The target is phosphoglycolate phosphatase from Planctomycetota.

Target sequence: MMKAIKGLIFDLDGTLADTLADIADAVNAGLEAFGLPRRSNEDVRAWIGEGMPLLCQRAIAGREDIPLDEMIAVVREHYRVNRLNKVKLYPGVPELLDELVRRNVLLAILTNKPHEHTEAMCAVLFARWPLVAVEGYRQEAFRKPDPRVALRLVEKMGLTPGQVMLVGDSSTDMHTAKNAGLTAVGATWGYRARRELIDAGAKHLIDRADELLALL

Starting binder sequence: MTESDRDMSREELAERRRRNRLRARLMVLRIKVEADGVSVRAVIAELEESDDPDDRDFLKMVKRNLLR

Modelled complex:
Amino acid sequence: MMKAIKGLIFDLDGTLADTLADIADAVNAGLEAFGLPRRSNEDVRAWIGEGMPLLCQRAIAGREDIPLDEMIAVVREHYRVNRLNKVKLYPGVPELLDELVRRNVLLAILTNKPHEHTEAMCAVLFARWPLVAVEGYRQEAFRKPDPRVALRLVEKMGLTPGQVMLVGDSSTDMHTAKNAGLTAVGATWGYRARRELIDAGAKHLIDRADELLALL
Amino acid sequence: MTESDRDMSREELAERRRRNRLRARLMVLRIKVEADGVSVRAVIAELEESDDPDDRDFLKMVKRNLLR
């Protein structure tokens, strides 16, 4: 028996909020500290979604003279100060969240963005909507696609996995949904290609935020 | 690449990594000074109390780059 959807877990970067410009600024501040050339927003876009250590590792491109932990430190500190400068919610996202709340759908955020940034940003960006929880990256063992934080969010909602969709813009989100037994929904407007979402096993693809409502 | 270049490269790599740690530390401090109002003078006073060789080098960097 198929259960009605009662809860939604969203990725943040590339799904609810366009954070690319601020993340790219932080990456480039790190590169500048070491006298390295800037990277384009398109390069940085390809690296978002798998956590800050991997983002930084990709940005320094195998340079052995750049200690990874120190690159992370600069990027983290720059982003702490600048994470809300250019960020915007994607078109249709505020209206979608309004309607989901009206329908009594439970909402949570799950992201591989470090929890300190996630908590601070979501307090500003999503103050208007009740979220059951906001969970960012705390420990490598639990980062997506590990399902355990997603399953904890489902428990906090008082739901079963079959009642929850996970919405994200990357293969990591699709794999998280599969690993947790959630319905995988790929948002095509984000940072990763449509083909990546298909290959990762997205159950549904949506091209605009409001299309999510037809899946409920 | 010669054997001499390879040997010098390992020692040079270690020193470059050390210098890059100090450069990162300087950038983090610069951000905090500009955004949070951290006192450069207070940082200098704390560094002057330290026996750590990296703190001594960092102190020189701070004086050179963050004092006018």

All the structures and binding outcomes described here were computed by models; none was measured in a laboratory.

### D5W

The binder bearing D5W was predicted to stick to the target worse than the working design, which here was the starting binder. Residue 5 lies in the loop ahead of the binder's first helix, and Asp5 had no steady contact with the target. The edit swapped a small, negatively charged side chain for a large aromatic one. The model did not settle on a reliable placement for this variant, so what Trp5 might touch cannot be read, and the contacts do not explain the drop. The working design kept Asp5.

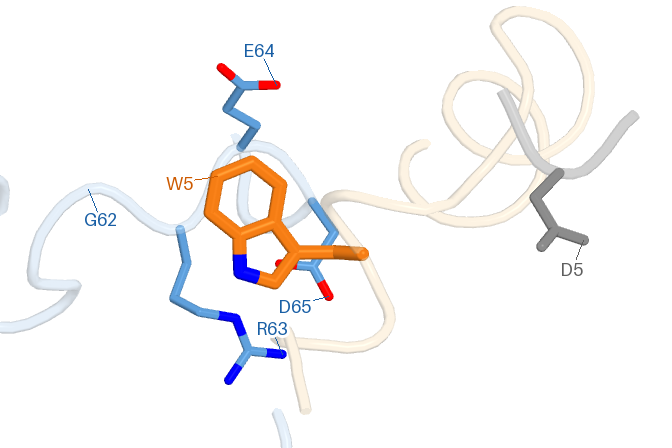
D5W, with the old side chain in gray, the new one in orange and target residues Gly62, Arg63, Glu64 and Asp65 in blue, the variant being laid onto the earlier design's pose. The close-ups each come from a single predicted structure, whose polar contacts are dashed; the text goes by what most predictions agree on, which may be fewer bonds.

### L13M and A24L

L13M and A24L were evaluated together for their effect on binding to the target, and the predicted call was strongly unfavorable. Both residues sit on the binder's first helix. Leu13 had packed against the target's Glu64 and Asp65, while Ala24 had fitted against Phe34 and Glu70. No trustworthy pose came back for the pair. Leucine is bulkier than alanine and may have crowded the surface at Phe34, but the design does not show which edit did the harm. Neither was carried forward.

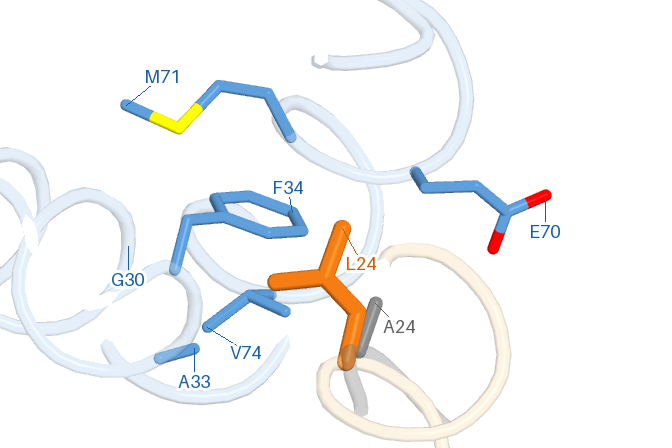
A24L beside target residues Gly30, Ala33, Phe34, Glu70, Met71 and Val74, with the variant laid onto the earlier design's pose.

### R17N and M27G

Under R17N and M27G, binding to the target was predicted to be far worse. In the working design, Arg17 made a side-chain hydrogen bond to the backbone of the target's Glu64 and packed on Glu64, Asp65 and Pro67. Further along the same helix, Met27 covered Ala33 and Val74. The edits offered a shorter, uncharged side chain at 17 and no side chain at all at 27. The variant's position on the target was too uncertain to interpret. Loss of reach and of greasy surface is a plausible reason, though the two losses cannot be separated. The starting binder remained the working design.

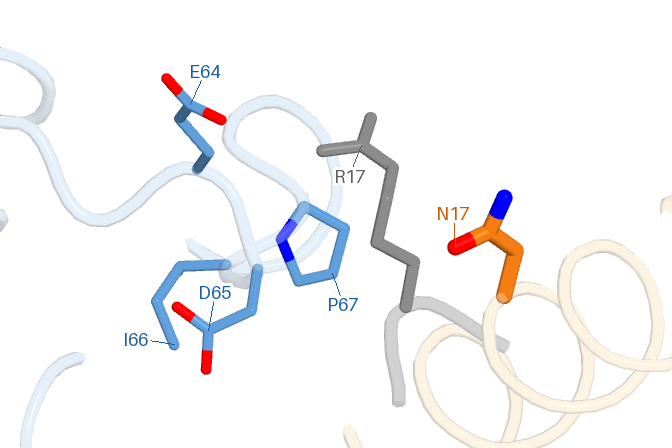
R17N beside target residues Glu64, Asp65, Ile66 and Pro67.

### R21K and R23E

The binder bearing R21K and R23E was predicted to stick to the target far worse than the working design. Arg21 had packed on the target's Pro67 and Glu70. Arg23 had made a side-chain hydrogen bond to the backbone of Ala33 and lain against Phe34. R21K kept the positive charge; R23E reversed it. With no dependable pose for the variant, the fate of those contacts is unknown. The charge reversal is the more drastic change chemically, but this design alone cannot assign the blame. Both arginines stayed.

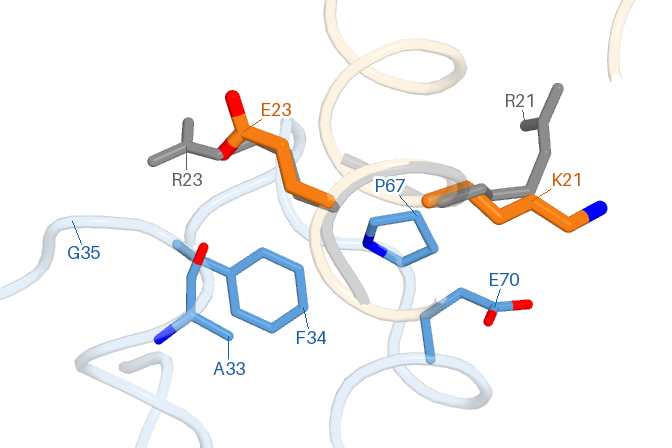
R21K and R23E beside target residues Ala33, Phe34, Gly35, Pro67 and Glu70, with the variant laid onto the earlier design's pose.

### R16H

R16H was evaluated for its effect on binding to the target, and the predicted call was strongly unfavorable. Arg16, near the start of the helix, had packed on the target's Asp65. Histidine is shorter than arginine and is usually uncharged near neutral pH, so it probably offered the acidic Asp65 a weaker partner. That remains an inference, because the model could not place the variant with confidence. This was a single edit, so the predicted loss belongs to it alone. The working design kept Arg16.

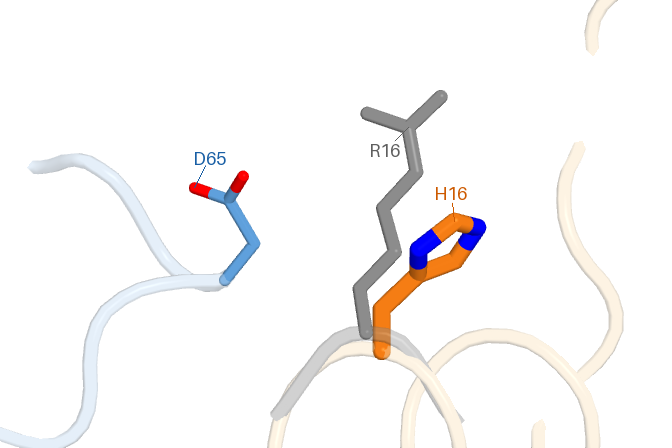
R16H beside target residue Asp65, with the variant laid onto the earlier design's pose.

### N20R and I31R

Under N20R and I31R, binding to the target was predicted to be far worse. Asn20 had packed on the target's Phe34 and used its side chain to hydrogen-bond to the backbone of Asp65. Ile31, a few turns along the helix, had packed on Glu77, His78 and Val81. Both edits brought in a long, charged side chain. The resulting pose was not clear enough to show where either arginine went. Replacing the greasy Ile31 with a charged group probably cost some burial beside Val81, but the share owed to each edit is unresolved. Neither was adopted.

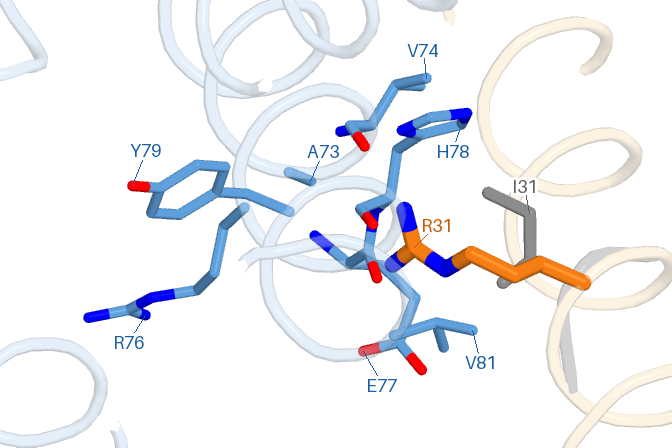
I31R beside target residues Ala73, Val74, Arg76, Glu77, His78, Tyr79 and Val81, with the variant laid onto the earlier design's pose.

### R16L

The binder bearing R16L was predicted to stick to the target far worse than the working design. The position is the one that faces the target's Asp65, and here arginine gave way to leucine, which is greasy and carries no charge. Again the model offered no firm pose, so no replacement contact can be described. The likeliest reading is that an acidic neighbor favors a positively charged side chain over a neutral one, which also fits the predicted loss with histidine. Arg16 stayed in the working design.

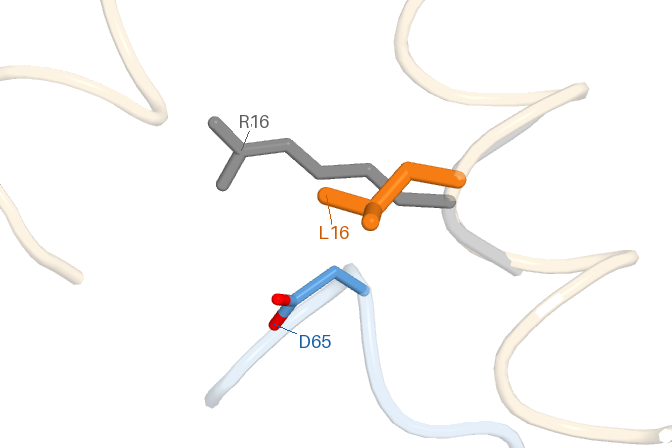
R16L beside target residue Asp65, with the variant laid onto the earlier design's pose.

### R17E and A24G

R17E and A24G were evaluated together for their effect on binding to the target, and the predicted call was strongly unfavorable. Arg17 had been in contact with the target's Glu64, Asp65 and Pro67, with a side-chain hydrogen bond to the backbone of Glu64. Ala24 had packed on Phe34 and Glu70. A glutamate at 17 would place negative charge near two acidic residues, so repulsion is a reasonable suspicion. A24G also removed a small contact surface and may have loosened the helix. The variant had no reliable pose, and the pair leaves the two effects tangled. The working design did not change.

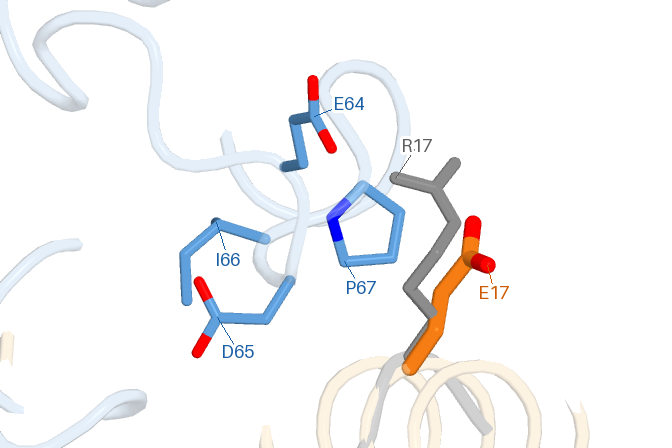
R17E beside target residues Glu64, Asp65, Ile66 and Pro67, with the variant laid onto the earlier design's pose.

### I31T and K32I

Under I31T and K32I, binding to the target was predicted to be far worse. Ile31 had packed on the target's Glu77, His78 and Val81, and its neighbor Lys32 had packed on Glu77. The edits made position 31 smaller and more polar, and turned position 32 from positively charged to greasy. Position 32 may thus have lost a suitable partner for the acidic Glu77, while position 31 lost hydrophobic bulk. The model left the variant's placement unsettled, and neither edit was tested apart from the other here. Ile31 and Lys32 were both retained.

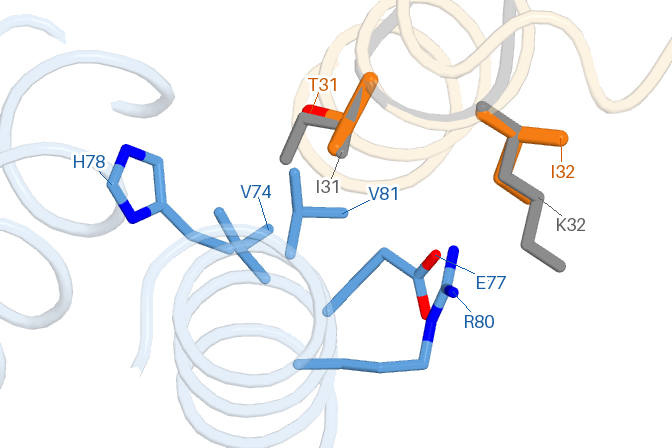
I31T and K32I beside target residues Val74, Glu77, His78, Arg80 and Val81, with the variant laid onto the earlier design's pose.

### N20D

The binder bearing N20D was predicted to stick to the target far worse than the working design. Asn20 had packed on the target's Phe34 and made its side-chain hydrogen bond to the backbone of Asp65. Aspartate is almost the same size as asparagine but negatively charged, so shape is an unlikely culprit. Charge repulsion near the target's own Asp65 is the more natural inference. No confident view of the new interface was available to test it. The edit stood alone, and the working design kept Asn20.

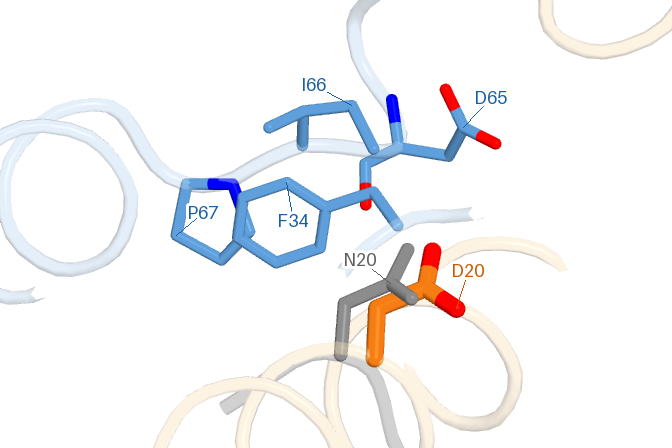
N20D beside target residues Phe34, Asp65, Ile66 and Pro67, with the variant laid onto the earlier design's pose.

### D36Y

D36Y was evaluated for its effect on binding to the target, and the predicted call was unfavorable. Asp36, toward the far end of the helix's contact surface, had formed a salt bridge with the target's Arg80, although it also sat close to the like-charged Glu77. Tyrosine is large and aromatic and has no negative charge with which to replace that salt bridge. Its loss probably outweighed any relief from the nearby Glu77, but the variant's pose was too uncertain to confirm this. Asp36 remained in place.

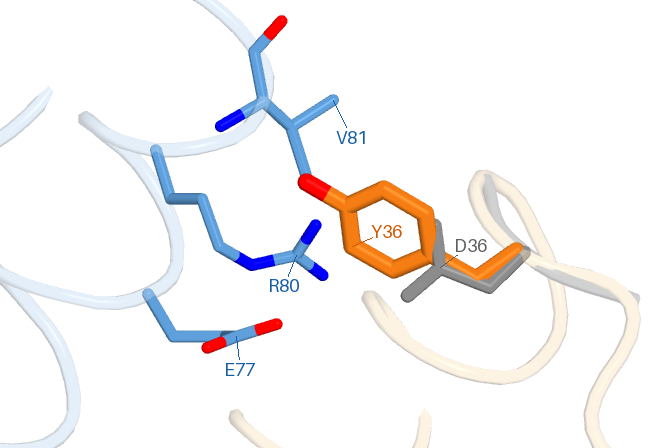
D36Y beside target residues Glu77, Arg80 and Val81, with the variant laid onto the earlier design's pose.

### R17G and V28P

Under R17G and V28P, binding to the target was predicted to be far worse. Arg17 had held the target's Glu64, Asp65 and Pro67, including the hydrogen bond to the backbone of Glu64. Val28, in the middle of the helix, had packed on Ala73, Val74 and Glu77. Glycine removed the whole Arg17 side chain, while proline is well known to disrupt helices. That disruption could have disturbed much of the binding surface, but the two edits came together and the model gave no secure pose. Neither went forward.

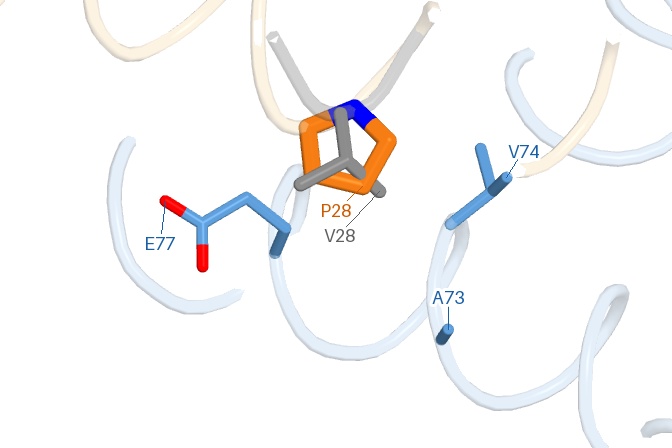
V28P beside target residues Ala73, Val74 and Glu77, with the variant laid onto the earlier design's pose.

### R23V

The binder bearing R23V was predicted to stick to the target about as well as the working design. Arg23 had hydrogen-bonded through its side chain to the backbone of the target's Ala33 and packed on Phe34. Val23 instead packed on Pro130, because the binder was modelled in a different pose. The similar outcome therefore does not show that valine can replace arginine at the original site. A small greasy side chain resting on proline is sensible chemistry, but it belongs to another arrangement. The edit was not carried forward.

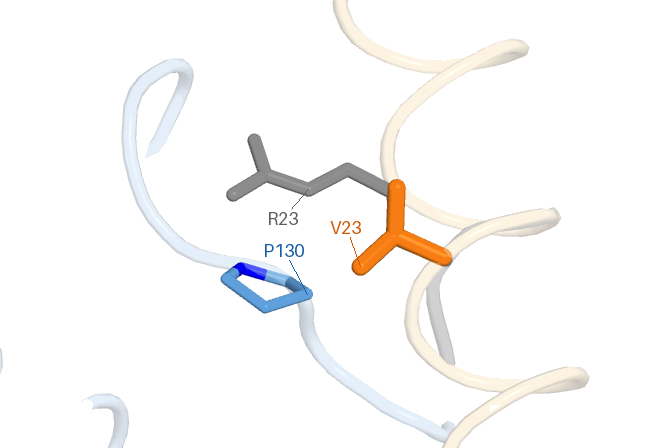
R23V beside target residue Pro130, with the old binder laid onto the new pose.

### I31D

I31D was evaluated for its effect on binding to the target, and the predicted call was strongly unfavorable. Ile31 had packed on the target's Glu77, His78 and Val81. Aspartate is smaller, polar and negatively charged, so it would be expected to suit Val81 poorly and to be repelled by Glu77. The model could not fix the variant's position, so this explanation rests on the contacts that isoleucine had made. As a single edit, it ties the predicted loss directly to position 31. Ile31 was kept.

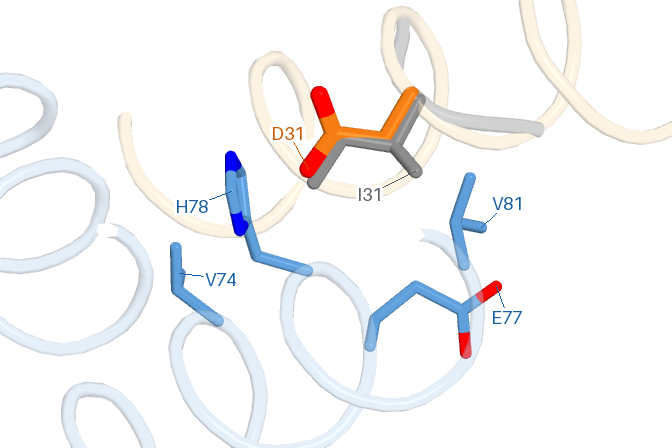
I31D beside target residues Val74, Glu77, His78 and Val81, with the variant laid onto the earlier design's pose.

### R21K

Under R21K, binding to the target was predicted to be better, and the edit was carried forward. Lys21 still packed on the target's Pro67 and Glu70, keeping a positive charge near the acidic Glu70. Elsewhere, Asn20 gained packing on Pro67, while Arg23 lost both its hydrogen bond to the backbone of Ala33 and its packing on Phe34. That mixed balance does not clearly explain the gain. The result does clarify the earlier pair: since R21K alone was favorable in the same starting binder, R23E was probably the damaging partner. The working design now had Lys21.

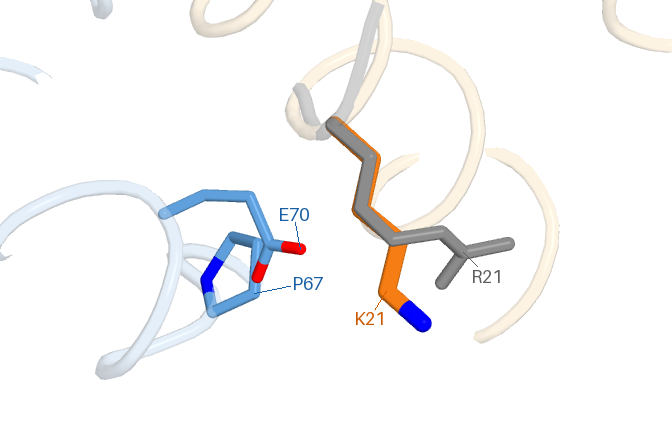
R21K beside target residues Pro67 and Glu70.

### L13K and R16V

The binder bearing L13K and R16V was predicted to stick to the target worse than the working design. Leu13 had packed on the target's Glu64 and Asp65, but Lys13 made no steady contact. Val16 only grazed Asp65, where Arg16 had packed, and the unedited Arg17 lost its packing on Glu64. Valine is short and uncharged, which probably weakened the match to Asp65. Lysine's positive charge did not secure a contact at 13, even with two acidic residues nearby. The edits were not separated, and the working design kept Leu13 and Arg16.

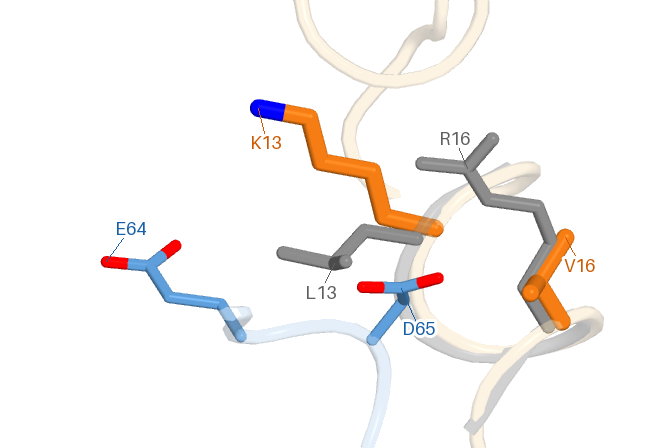
L13K and R16V beside target residues Glu64 and Asp65.

### D5W and V28I

D5W and V28I were evaluated together for their effect on binding to the target, and the predicted call was favorable by a large margin. Trp5 packed on the target's Arg63, Glu64 and Asp65, where Asp5 had made no steady contact. Ile28 kept valine's contacts with Ala73, Val74 and Glu77, and Met27 gained packing on Glu32. The new aromatic surface at 5 is a likely contributor, but D5W alone had been unfavorable in the starting binder, before R21K. The benefit may depend on Lys21, Ile28 or both. Both edits joined the working design.

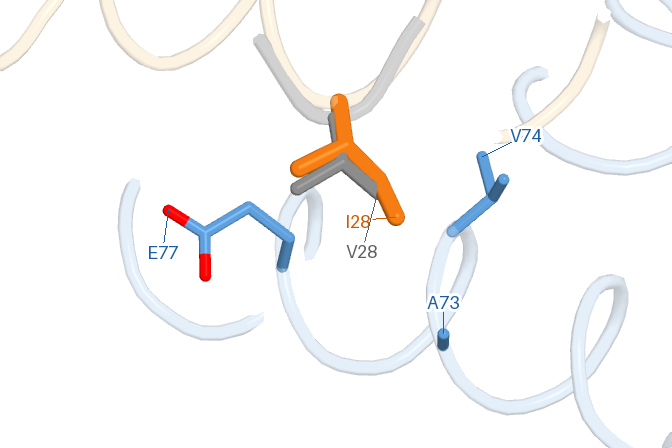
V28I beside target residues Ala73, Val74 and Glu77.

### M27Q and I28V

Under M27Q and I28V, binding to the target was predicted to be far worse. Gln27 still packed on the target's Ala33 and Val74 but lost Met27's contact with Glu32. Val28 kept all of Ile28's partners: Ala73, Val74 and Glu77. Trp5 even gained packing on Gly62. Glutamine is more polar than methionine and probably suits the greasy Ala33 and Val74 less well, yet the listed contacts changed too little to account for so large a drop. The two edits cannot be ranked, and both were left out.

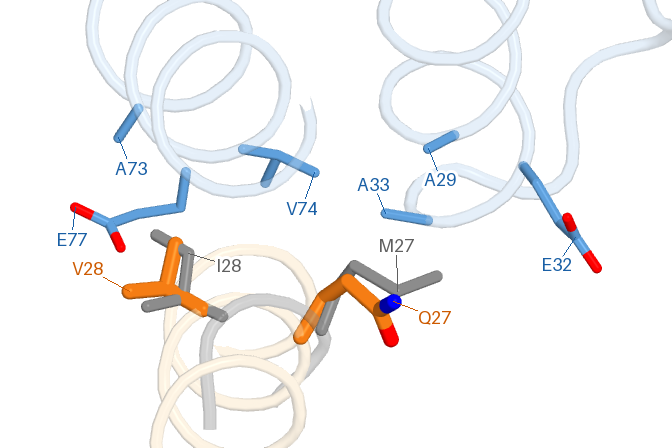
M27Q and I28V beside target residues Ala29, Glu32, Ala33, Ala73, Val74 and Glu77.

### The overall best

The best design overall was the one carrying D5W, R21K and V28I, predicted to bind far better than the starting binder.

Final binder sequence: MTESWRDMSREELAERRRRNKLRARLMILRIKVEADGVSVRAVIAELEESDDPDDRDFLKMVKRNLLR

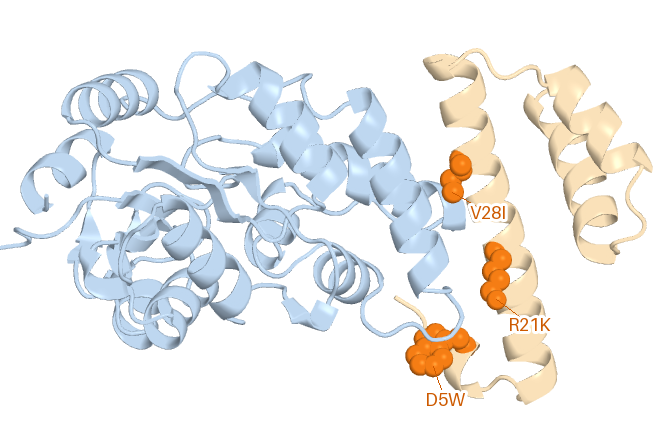
The whole final complex, with the target in pale blue, the binder in pale orange and the side chains that differ from the start shown as orange spheres.

### What this target wants from a binder

The predictions favor a helix with a positively charged and polar first half, a greasy middle and a charge-matched end. Near the target's Glu64 and Asp65, Arg16 is the clearest requirement: histidine and leucine each failed alone in the predictions, and valine did poorly in a pair. In the final model, Arg16 forms a salt bridge with Asp65. Arg17 also looks important, but every replacement there came with a second edit. Asn20 should stay neutral and polar; aspartate alone was strongly disfavored. Leu13 appears useful, though its replacements were tested only in pairs.

At position 21, lysine is favored over arginine beside Pro67 and Glu70. At 23, avoid glutamate; valine held its own only by way of a different pose. Arg23 is back on Ala33 and Phe34 in the final model. Ala24 fits against Phe34 and Glu70, but evidence against a larger or smaller residue there is confounded.

Along Ala33, Val74 and Val81, the predictions favor greasy side chains: Met27, Ile28 and especially Ile31, where aspartate alone was strongly unfavorable. The preference for isoleucine over valine at 28 is tentative, and proline is a poor risk within the helix. Lys32 suits Glu77 by charge, though it was tested only in a pair, and Asp36 is worth keeping for Arg80. Finally, an aromatic residue at 5 can add contact with Arg63, Glu64 and Asp65, but its predicted value depends on the rest of the design, so it should be tested in the context where it will be used.